The target was a DUF1795 domain-containing protein: MNKYLITLLISLASFSVWADNCEQRKLSFGELPFEQSDGLVVIIGPYQFNLPGAPIALVAFDGIMAAYPEKKYVSYQLIPNDSVAAALSQFTTKKLSSADLDRYLYGLYSVESLNEADQALVRAMRSDMQLDCRARLTSFTVGSGVQAIFQEATPTDPEHRILLFANDSTYLISVRGDKEMALNVLQTIALKQQ

The starting binder was a nanobody: QVQLQESGGGLVQAGGSLRLSCAVSGSISFILIMGWYRQAPGKQREFVASIDSGGITKYRDSVKGRFTISRDNAKNTVYLQMNSLKPEDTAVYYCNALIRQRGRPYIFTNYWGQGTQVTVSS

Predicted starting complex, target first:
Amino acid sequence: MNKYLITLLISLASFSVWADNCEQRKLSFGELPFEQSDGLVVIIGPYQFNLPGAPIALVAFDGIMAAYPEKKYVSYQLIPNDSVAAALSQFTTKKLSSADLDRYLYGLYSVESLNEADQALVRAMRSDMQLDCRARLTSFTVGSGVQAIFQEATPTDPEHRILLFANDSTYLISVRGDKEMALNVLQTIALKQQ
Amino acid sequence: QVQLQESGGGLVQAGGSLRLSCAVSGSISFILIMGWYRQAPGKQREFVASIDSGGITKYRDSVKGRFTISRDNAKNTVYLQMNSLKPEDTAVYYCNALIRQRGRPYIFTNYWGQGTQVTVSS
Repeated sequence: MNKYLITLLISLASFSVWADNCEQRKLSFGELPFEQSDGLVVIIGPYQFNLPGAPIALVAFDGIMAAYPEKKYVSYQLIPNDSVAAALSQFTTKKLSSADLDRYLYGLYSVESLNEADQALVRAMRSDMQLDCRARLTSFTVGSGVQAIFQEATPTDPEHRILLFANDSTYLISVRGDKEMALNVLQTIALKQQ
Repeated sequence: QVQLQESGGGLVQAGGSLRLSCAVSGSISFILIMGWYRQAPGKQREFVASIDSGGITKYRDSVKGRFTISRDNAKNTVYLQMNSLKPEDTAVYYCNALIRQRGRPYIFTNYWGQGTQVTVSS
């Protein structure tokens, strides 16, 4: 229960002289004040947020995408990692909840705390997902004390991403647009009413 | 769409050998773990062996030394070489893989094949 309190964070350790020496980037921490907006309220799991402005379309597919002019969008979906955690726990690795695995993937827990085989798996997943030092990750606290991980877009991965961690699920909000658009969405996040 | 297809099952006498194969097809970006499970009639499905993307293997104790798992990443195929087979190895063997599909960078999904029967007679 108090694991995130002891944080750890920490950084460090790696070495390879190539691009795979892409090393521990520390997870940054910040605060964004909660700001309610006039945009449409979206409920996702135990959370809510506001869409910016008025979308020109809503598209349903493997989640929902709110489309805006100039090829901008906000999309949102559940990421169910239950089968990954269950598969990992069957092989002498730690029993990991889905939320714990995601915390290792996104840098809230130190990968170095895992045994060598589990470290290799998590690092392979992080590399495949571009969550290694290619990512810029910041943990923000927003409305209702909600902790969100913000992953900034890059030239090769043009979505900003906001990850919200529930007990057994991870929720993803993706924003294609400028960083301010993504931060404006992030500032509206809180626990849903009722 | 991702599909797993097992092959290589059959009937064999005790002491014999079989080699199972499982090919993964479809829109695949990365296969993190591939493995084999088995289920005998009236029993729960049980783990047999697995191999991760770095080649680290794990085995159920009762098959260590007799079974060998390997994978061919170029063919997205996992193999289970089963030697010194015993009647207690009789089961339907299921291939399993934990896979990220192309275009879905944050989702790993656990896929199963339909199974192949292995029968070991005394």

Residues are numbered sequentially along each chain, not by an antibody scheme. All structures, and all verdicts on whether binding rose or fell, were computed rather than measured.

The site was largely helical. The nanobody's CDR1 loop lay against target Leu121, Ala124, Met125 and Asp128, while CDR2 met target Phe91 and Ala117. CDR3 reached from target Val84 and Ala87 across Met125, Asp128 and Met129 to Ile79 in a loop and to Arg161 and Leu172 in strands. Each design was made from the incumbent, the best design so far, and compared with it.

## Design 1: S50D+F108S

Put simply, S50D+F108S was predicted to make the binder stick less tightly. In the incumbent, Ser50 of CDR2 rested against target Phe91, and Phe108 of CDR3 covered target Val84 and Met125. The variant could not be placed reliably. A charge beside an aromatic ring and the loss of a large nonpolar side chain were both plausible costs. Neither replacement was kept.

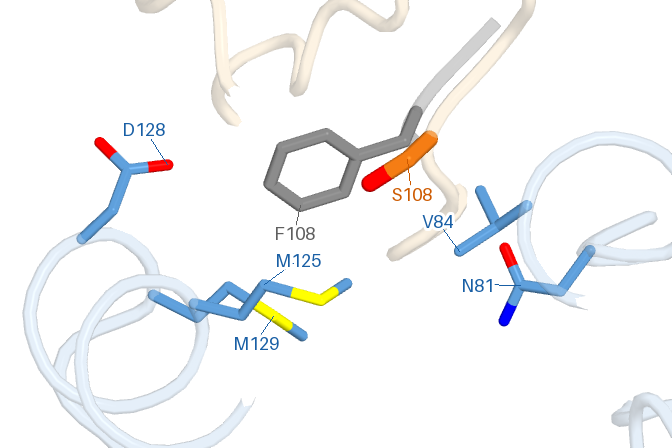
F108S laid onto the earlier pose, with the old side chain gray, the new one orange, and target residues including Val84 and Met125 blue. The close-ups each come from a single predicted structure, whose polar contacts are dashed; a bond that most other predictions lack is treated as absent in the text.

## Design 2: F30Y+F108L+N110L

With F30Y+F108L+N110L, binding was expected to decrease, so the starting design stayed. Binder Phe30 in CDR1 had touched target Ala124 and Asp128, whereas Asn110 in CDR3 had no consistent partner. No dependable pose emerged. Leucine may have been too small to replace the ring at position 108, but its effect was not isolated.

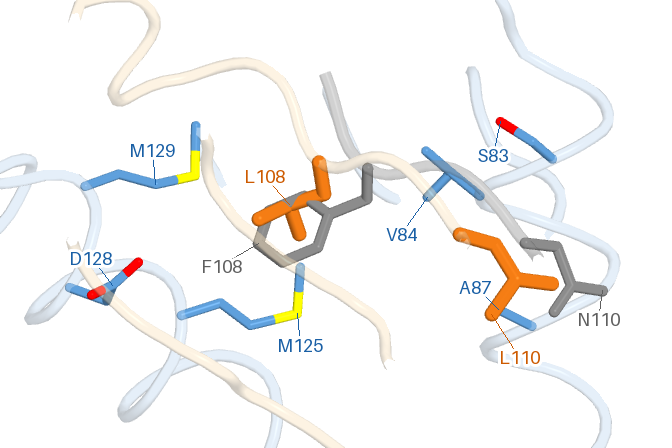
F108L and N110L with target Ser83, Val84, Ala87 and Met125.

## Design 3: F30R+S50Y+D52Y

Variant F30R+S50Y+D52Y was modelled as affinity-lowering and was dropped. It put a charge at binder position 30 and bulky rings at two CDR2 positions, where Ser50 had met target Phe91 and Asp52 had grazed target Leu121. Crowding was one possible explanation, although the variant's placement was too uncertain to show it.

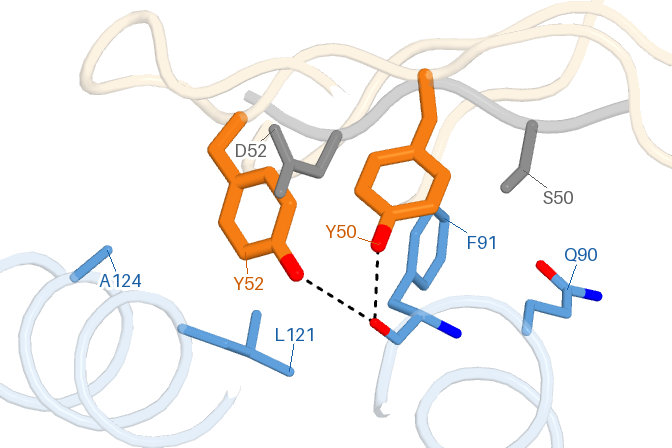
D52Y and S50Y with target Gln90, Phe91, Leu121 and Ala124.

## Design 4: F108Y

The binder was changed by F108Y, and the prediction was enhanced binding. Tyr108 kept the ring's contacts with target Val84 and Met125, reached Met129 as well, and formed a hydrogen bond to Asp128. Tyrosine probably suited this spot because its ring could cover nonpolar surface while its hydroxyl met a neighboring carboxylate, a combination that neither serine nor leucine offered. This design became the incumbent.

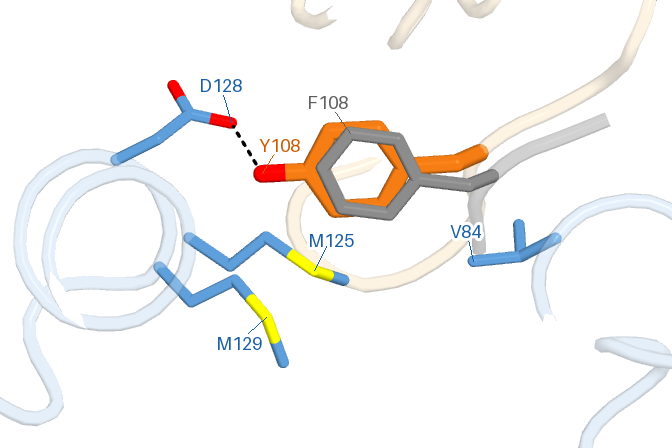
F108Y with target Val84, Met125, Asp128 and Met129.

## Design 5: R100K

There was reason to expect that R100K made binding much weaker. Arg100 in CDR3 had lain against target Asp128 and formed a salt bridge with it, and the lysine variant had no trustworthy pose. Since the charge was conserved, the likely loss was geometric: arginine reaches farther, and its flat guanidinium group can engage both oxygens of a carboxylate. Arg100 stayed.

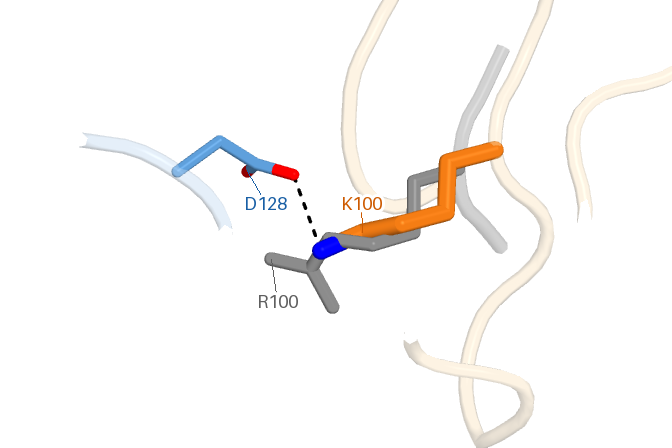
R100K beside target Asp128.

## Design 6: I33W

For I33W, predicted binding went down against the incumbent, and the replacement was discarded. Ile33 in CDR1 had leaned on target Leu121. Tryptophan may have been too bulky for that space, though the variant gave no reliable structure in which to check.

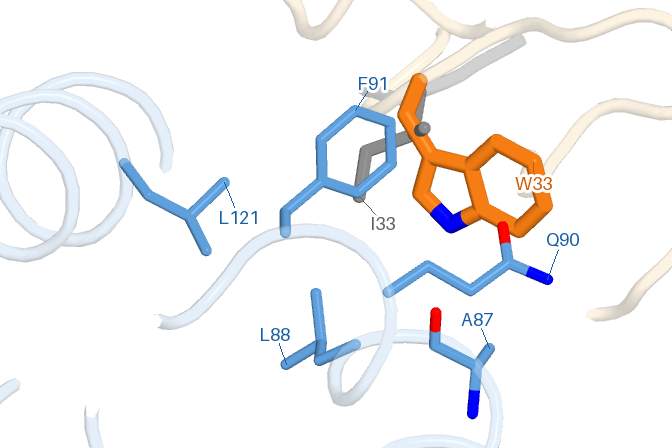
I33W with target Ala87, Leu88, Phe91 and Leu121.

## Design 7: P105K

In short, P105K was predicted to make the binder hold on more tightly. Pro105 in CDR3 had only brushed target Arg161. Lys105 formed a salt bridge with Asp157 in a target loop, while also bringing its charge close to the positive Arg161. The attraction may have outweighed the repulsion, or removing proline may have freed the backbone. Lys105 was carried forward.

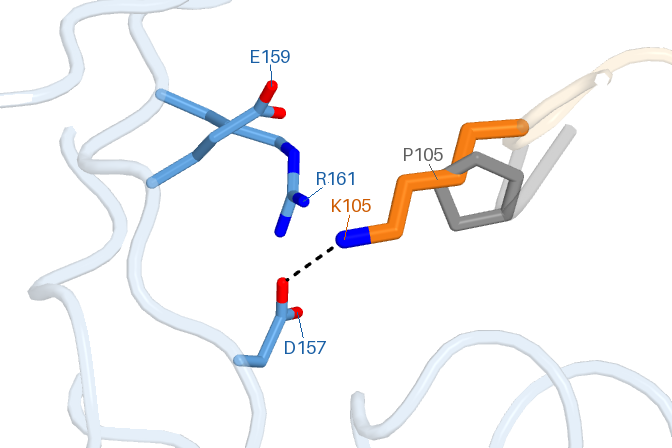
P105K with target Asp157, Glu159 and Arg161.

## Design 8: K105L+N110A

Once K105L+N110A was introduced, binding was expected to decrease. Leu105 still touched target Asp157 but could not form the salt bridge, and Ala110 lost the asparagine's faint contact with target Ser83. Elsewhere, binder Arg100 gained packing against target Asp128, while binder Ile56 left target Ala117. The lost charge pair was a plausible but unproven cause. The incumbent stood.

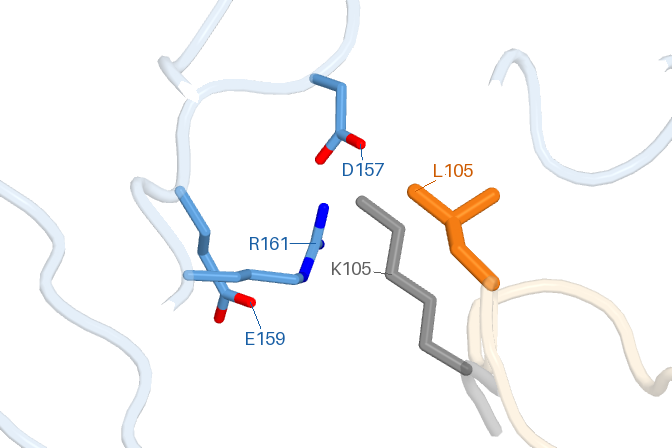
K105L with target Asp157, Glu159 and Arg161.

## Design 9: D52E+Y106F

Variant D52E+Y106F was computed to be affinity-enhancing. Where Asp52 had skimmed target Ala120 and Leu121, the longer Glu52 settled against Ala117 and Leu121. In CDR3, Phe106 gave up the tyrosine's hydrogen bond to target Arg161 but stayed against Met129 and Arg161, adding contact with Leu172 and a backbone hydrogen bond to Asn81. Binder Ile56 also reached target Glu116. Closer packing may have repaid the lost hydroxyl, but neither replacement could be credited alone. Both were kept.

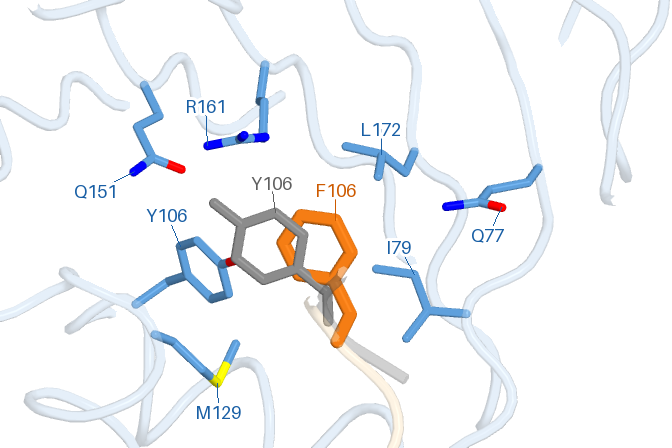
Y106F with target Ile79, Met129, Arg161 and Leu172.

## Design 10: F30I+E52L+Y108K

The binder was changed by F30I+E52L+Y108K, and a large impairment of predicted binding followed. Lys108 touched target Met129 but lacked the tyrosine's packing with Val84 and Met125 and its hydrogen bonds to Asp128 and Asn81. Ile30 scarcely reached target Asp128, and Leu52 lay against target Phe91 and Leu121.

The whole binder also moved. Its Leu32 traded target Leu121 and Met125 for Met129, and its Ile33 left Leu121. New contacts, from binder Ser53 to target Asp128 and from binder Phe106 to the target's own Tyr106, did not compensate. The shift suggested that Tyr108 had been an anchor, although the other replacements could have contributed. None was retained.

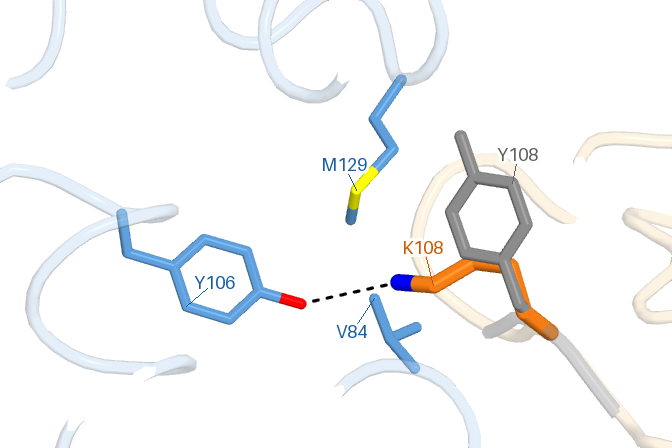
Y108K with target Val84, Tyr106 and Met129, the old binder laid onto the new pose.

## Design 11: L32W+R100H

There were grounds to expect much weaker binding from L32W+R100H, which was set aside. Leu32 in CDR1 had sat against target Leu121 and Met125, and Arg100 had paired with target Asp128. The variant's pose was unresolved. Histidine, shorter and mostly neutral, probably could not sustain the salt bridge, and tryptophan may have crowded the helix.

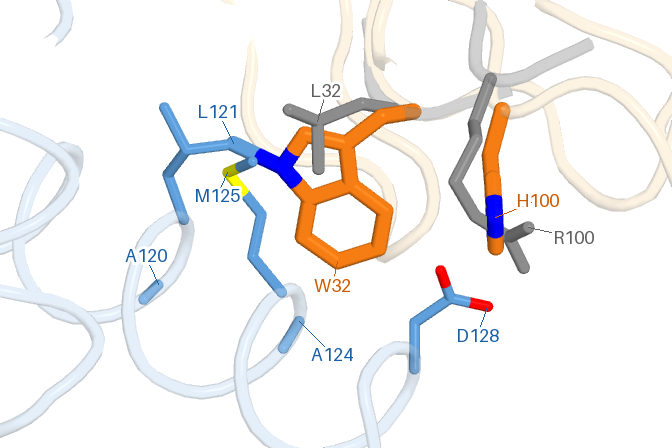
L32W and R100H with target Leu121, Met125 and Asp128.

## Design 12: F30Y+L32M+E52D+K58D

For F30Y+L32M+E52D+K58D, modelled binding fell far below that of the incumbent, which stayed. The replacements altered CDR1 residues facing target Leu121, Met125 and Asp128, and shortened binder residue 52. They also reversed the charge of Lys58 in CDR2, which had touched target Phe91 and hydrogen-bonded to its backbone. Without a credible pose, the loss could not be traced to any one change.

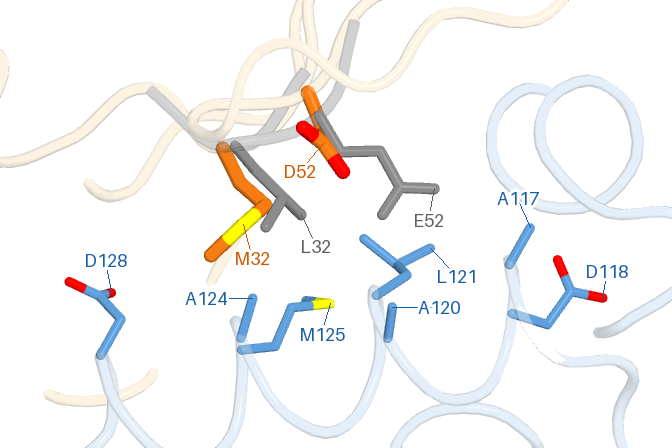
L32M and E52D with target Ala117, Leu121 and Met125.

## Design 13: I33N+I107L+N110L

Put simply, I33N+I107L+N110L was predicted to tighten binding, and it became the incumbent. Asn33 kept contact with target Leu121 but not Phe91. Leu107 only grazed target Pro80 and Asn81, as did Leu110 with Ser83. These contacts did not explain the gain. A small resettling of CDR2 may have helped: binder Glu52 and Ile56 gained target Ala120 and binder Lys58 gained target Ala117, although Ile56 lost target Glu116.

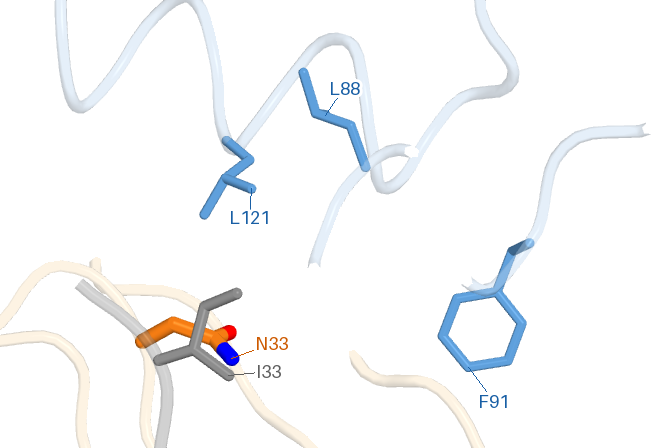
I33N with target Leu88, Phe91 and Leu121.

## Design 14: I28V+E52V+I56V+K58Q

With I28V+E52V+I56V+K58Q, binding was expected to increase. Val52 added target Leu121 to the existing contact with Ala120, and Val56 covered target Glu116 as well as Ala117 and Ala120. Gln58 stayed against target Phe91 and Ala117 but gave up a salt bridge to Asp118. Binder Leu107 gained target Ile79, while Val28, like Ile28, had no regular partner. Compact valines plausibly fitted well against the small alanines of this helix, though no replacement was tested alone. All were carried forward.

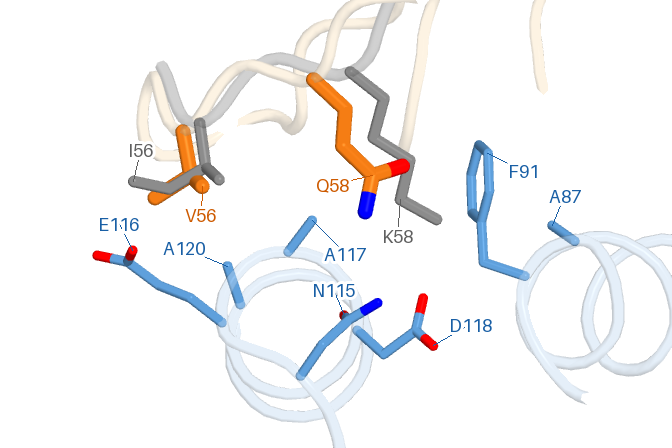
K58Q and I56V with target Phe91, Glu116, Ala117, Asp118 and Ala120.

## Design 15: K105L+L107E

Variant K105L+L107E was modelled as strongly affinity-lowering and was rejected. Leu105 removed the like charge near target Arg161 but made only glancing contact with it and Met129. Glu107 met target Pro80 instead of Ile79. Binder Phe106 gained target Met129 but also lost Ile79, and binder Val56 and Tyr108 lost packing against target Ala117 and Asp128, respectively. The incumbent's Lys105 no longer showed its salt bridge, so breaking that pair was not an evident cause. Uncovering the nonpolar Ile79 may have mattered more.

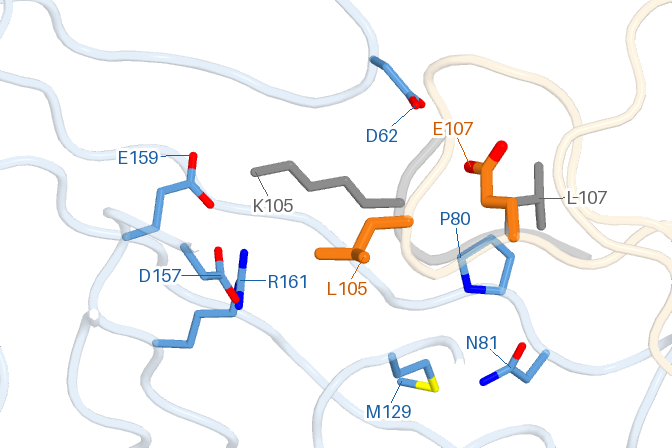
K105L and L107E with target Pro80, Asn81, Met129, Asp157 and Arg161.

## The resulting binder and the target's preferences

Design 14 was the best overall, with far better predicted binding than the start and a confidently modelled interface. It carried I28V+I33N+D52V+I56V+K58Q+P105K+Y106F+I107L+F108Y+N110L.

Its sequence was: QVQLQESGGGLVQAGGSLRLSCAVSGSVSFILNMGWYRQAPGKQREFVASIVSGGVTQYRDSVKGRFTISRDNAKNTVYLQMNSLKPEDTAVYYCNALIRQRGRKFLYTLYWGQGTQVTVSS

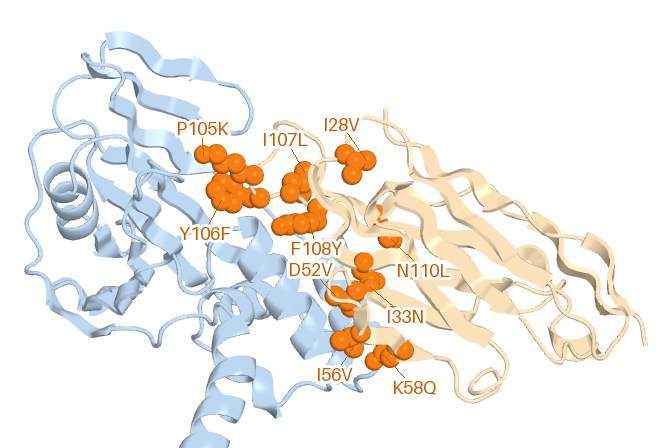
The final complex, with the target pale blue, the binder pale orange, and side chains that differ from the start as orange spheres.

The predictions favored a CDR3 that held target Asp128 with both Arg100 and Tyr108, the tyrosine's ring also covering target Val84, Met125 and Met129. Single replacements supported these two choices, as they did lysine over proline at binder position 105. Evidence from combined replacements favored nonpolar Phe106 and Leu107 over target Ile79, compact valines at binder positions 52 and 56 against the helix around target Ala120, and a neutral glutamine at 58.

In CDR1, Phe30 and Leu32 covered the target helix from Leu121 to Asp128, and position 33 accepted a modest polar side chain. Framework Tyr37 and Phe47 met target Gln90, binder Leu98 met target Ser83 and Val84, and binder Arg104 paired with target Asp62, but these positions were never varied.

The predictions disfavored lysine at binder position 100 and tryptophan at 33. With less certainty about the individual cause, they also went against designs that removed the ring at 108, replaced Phe30 or Lys105, put large aromatics at 32, 50 or 52, or placed acids at 50, 58 or 107.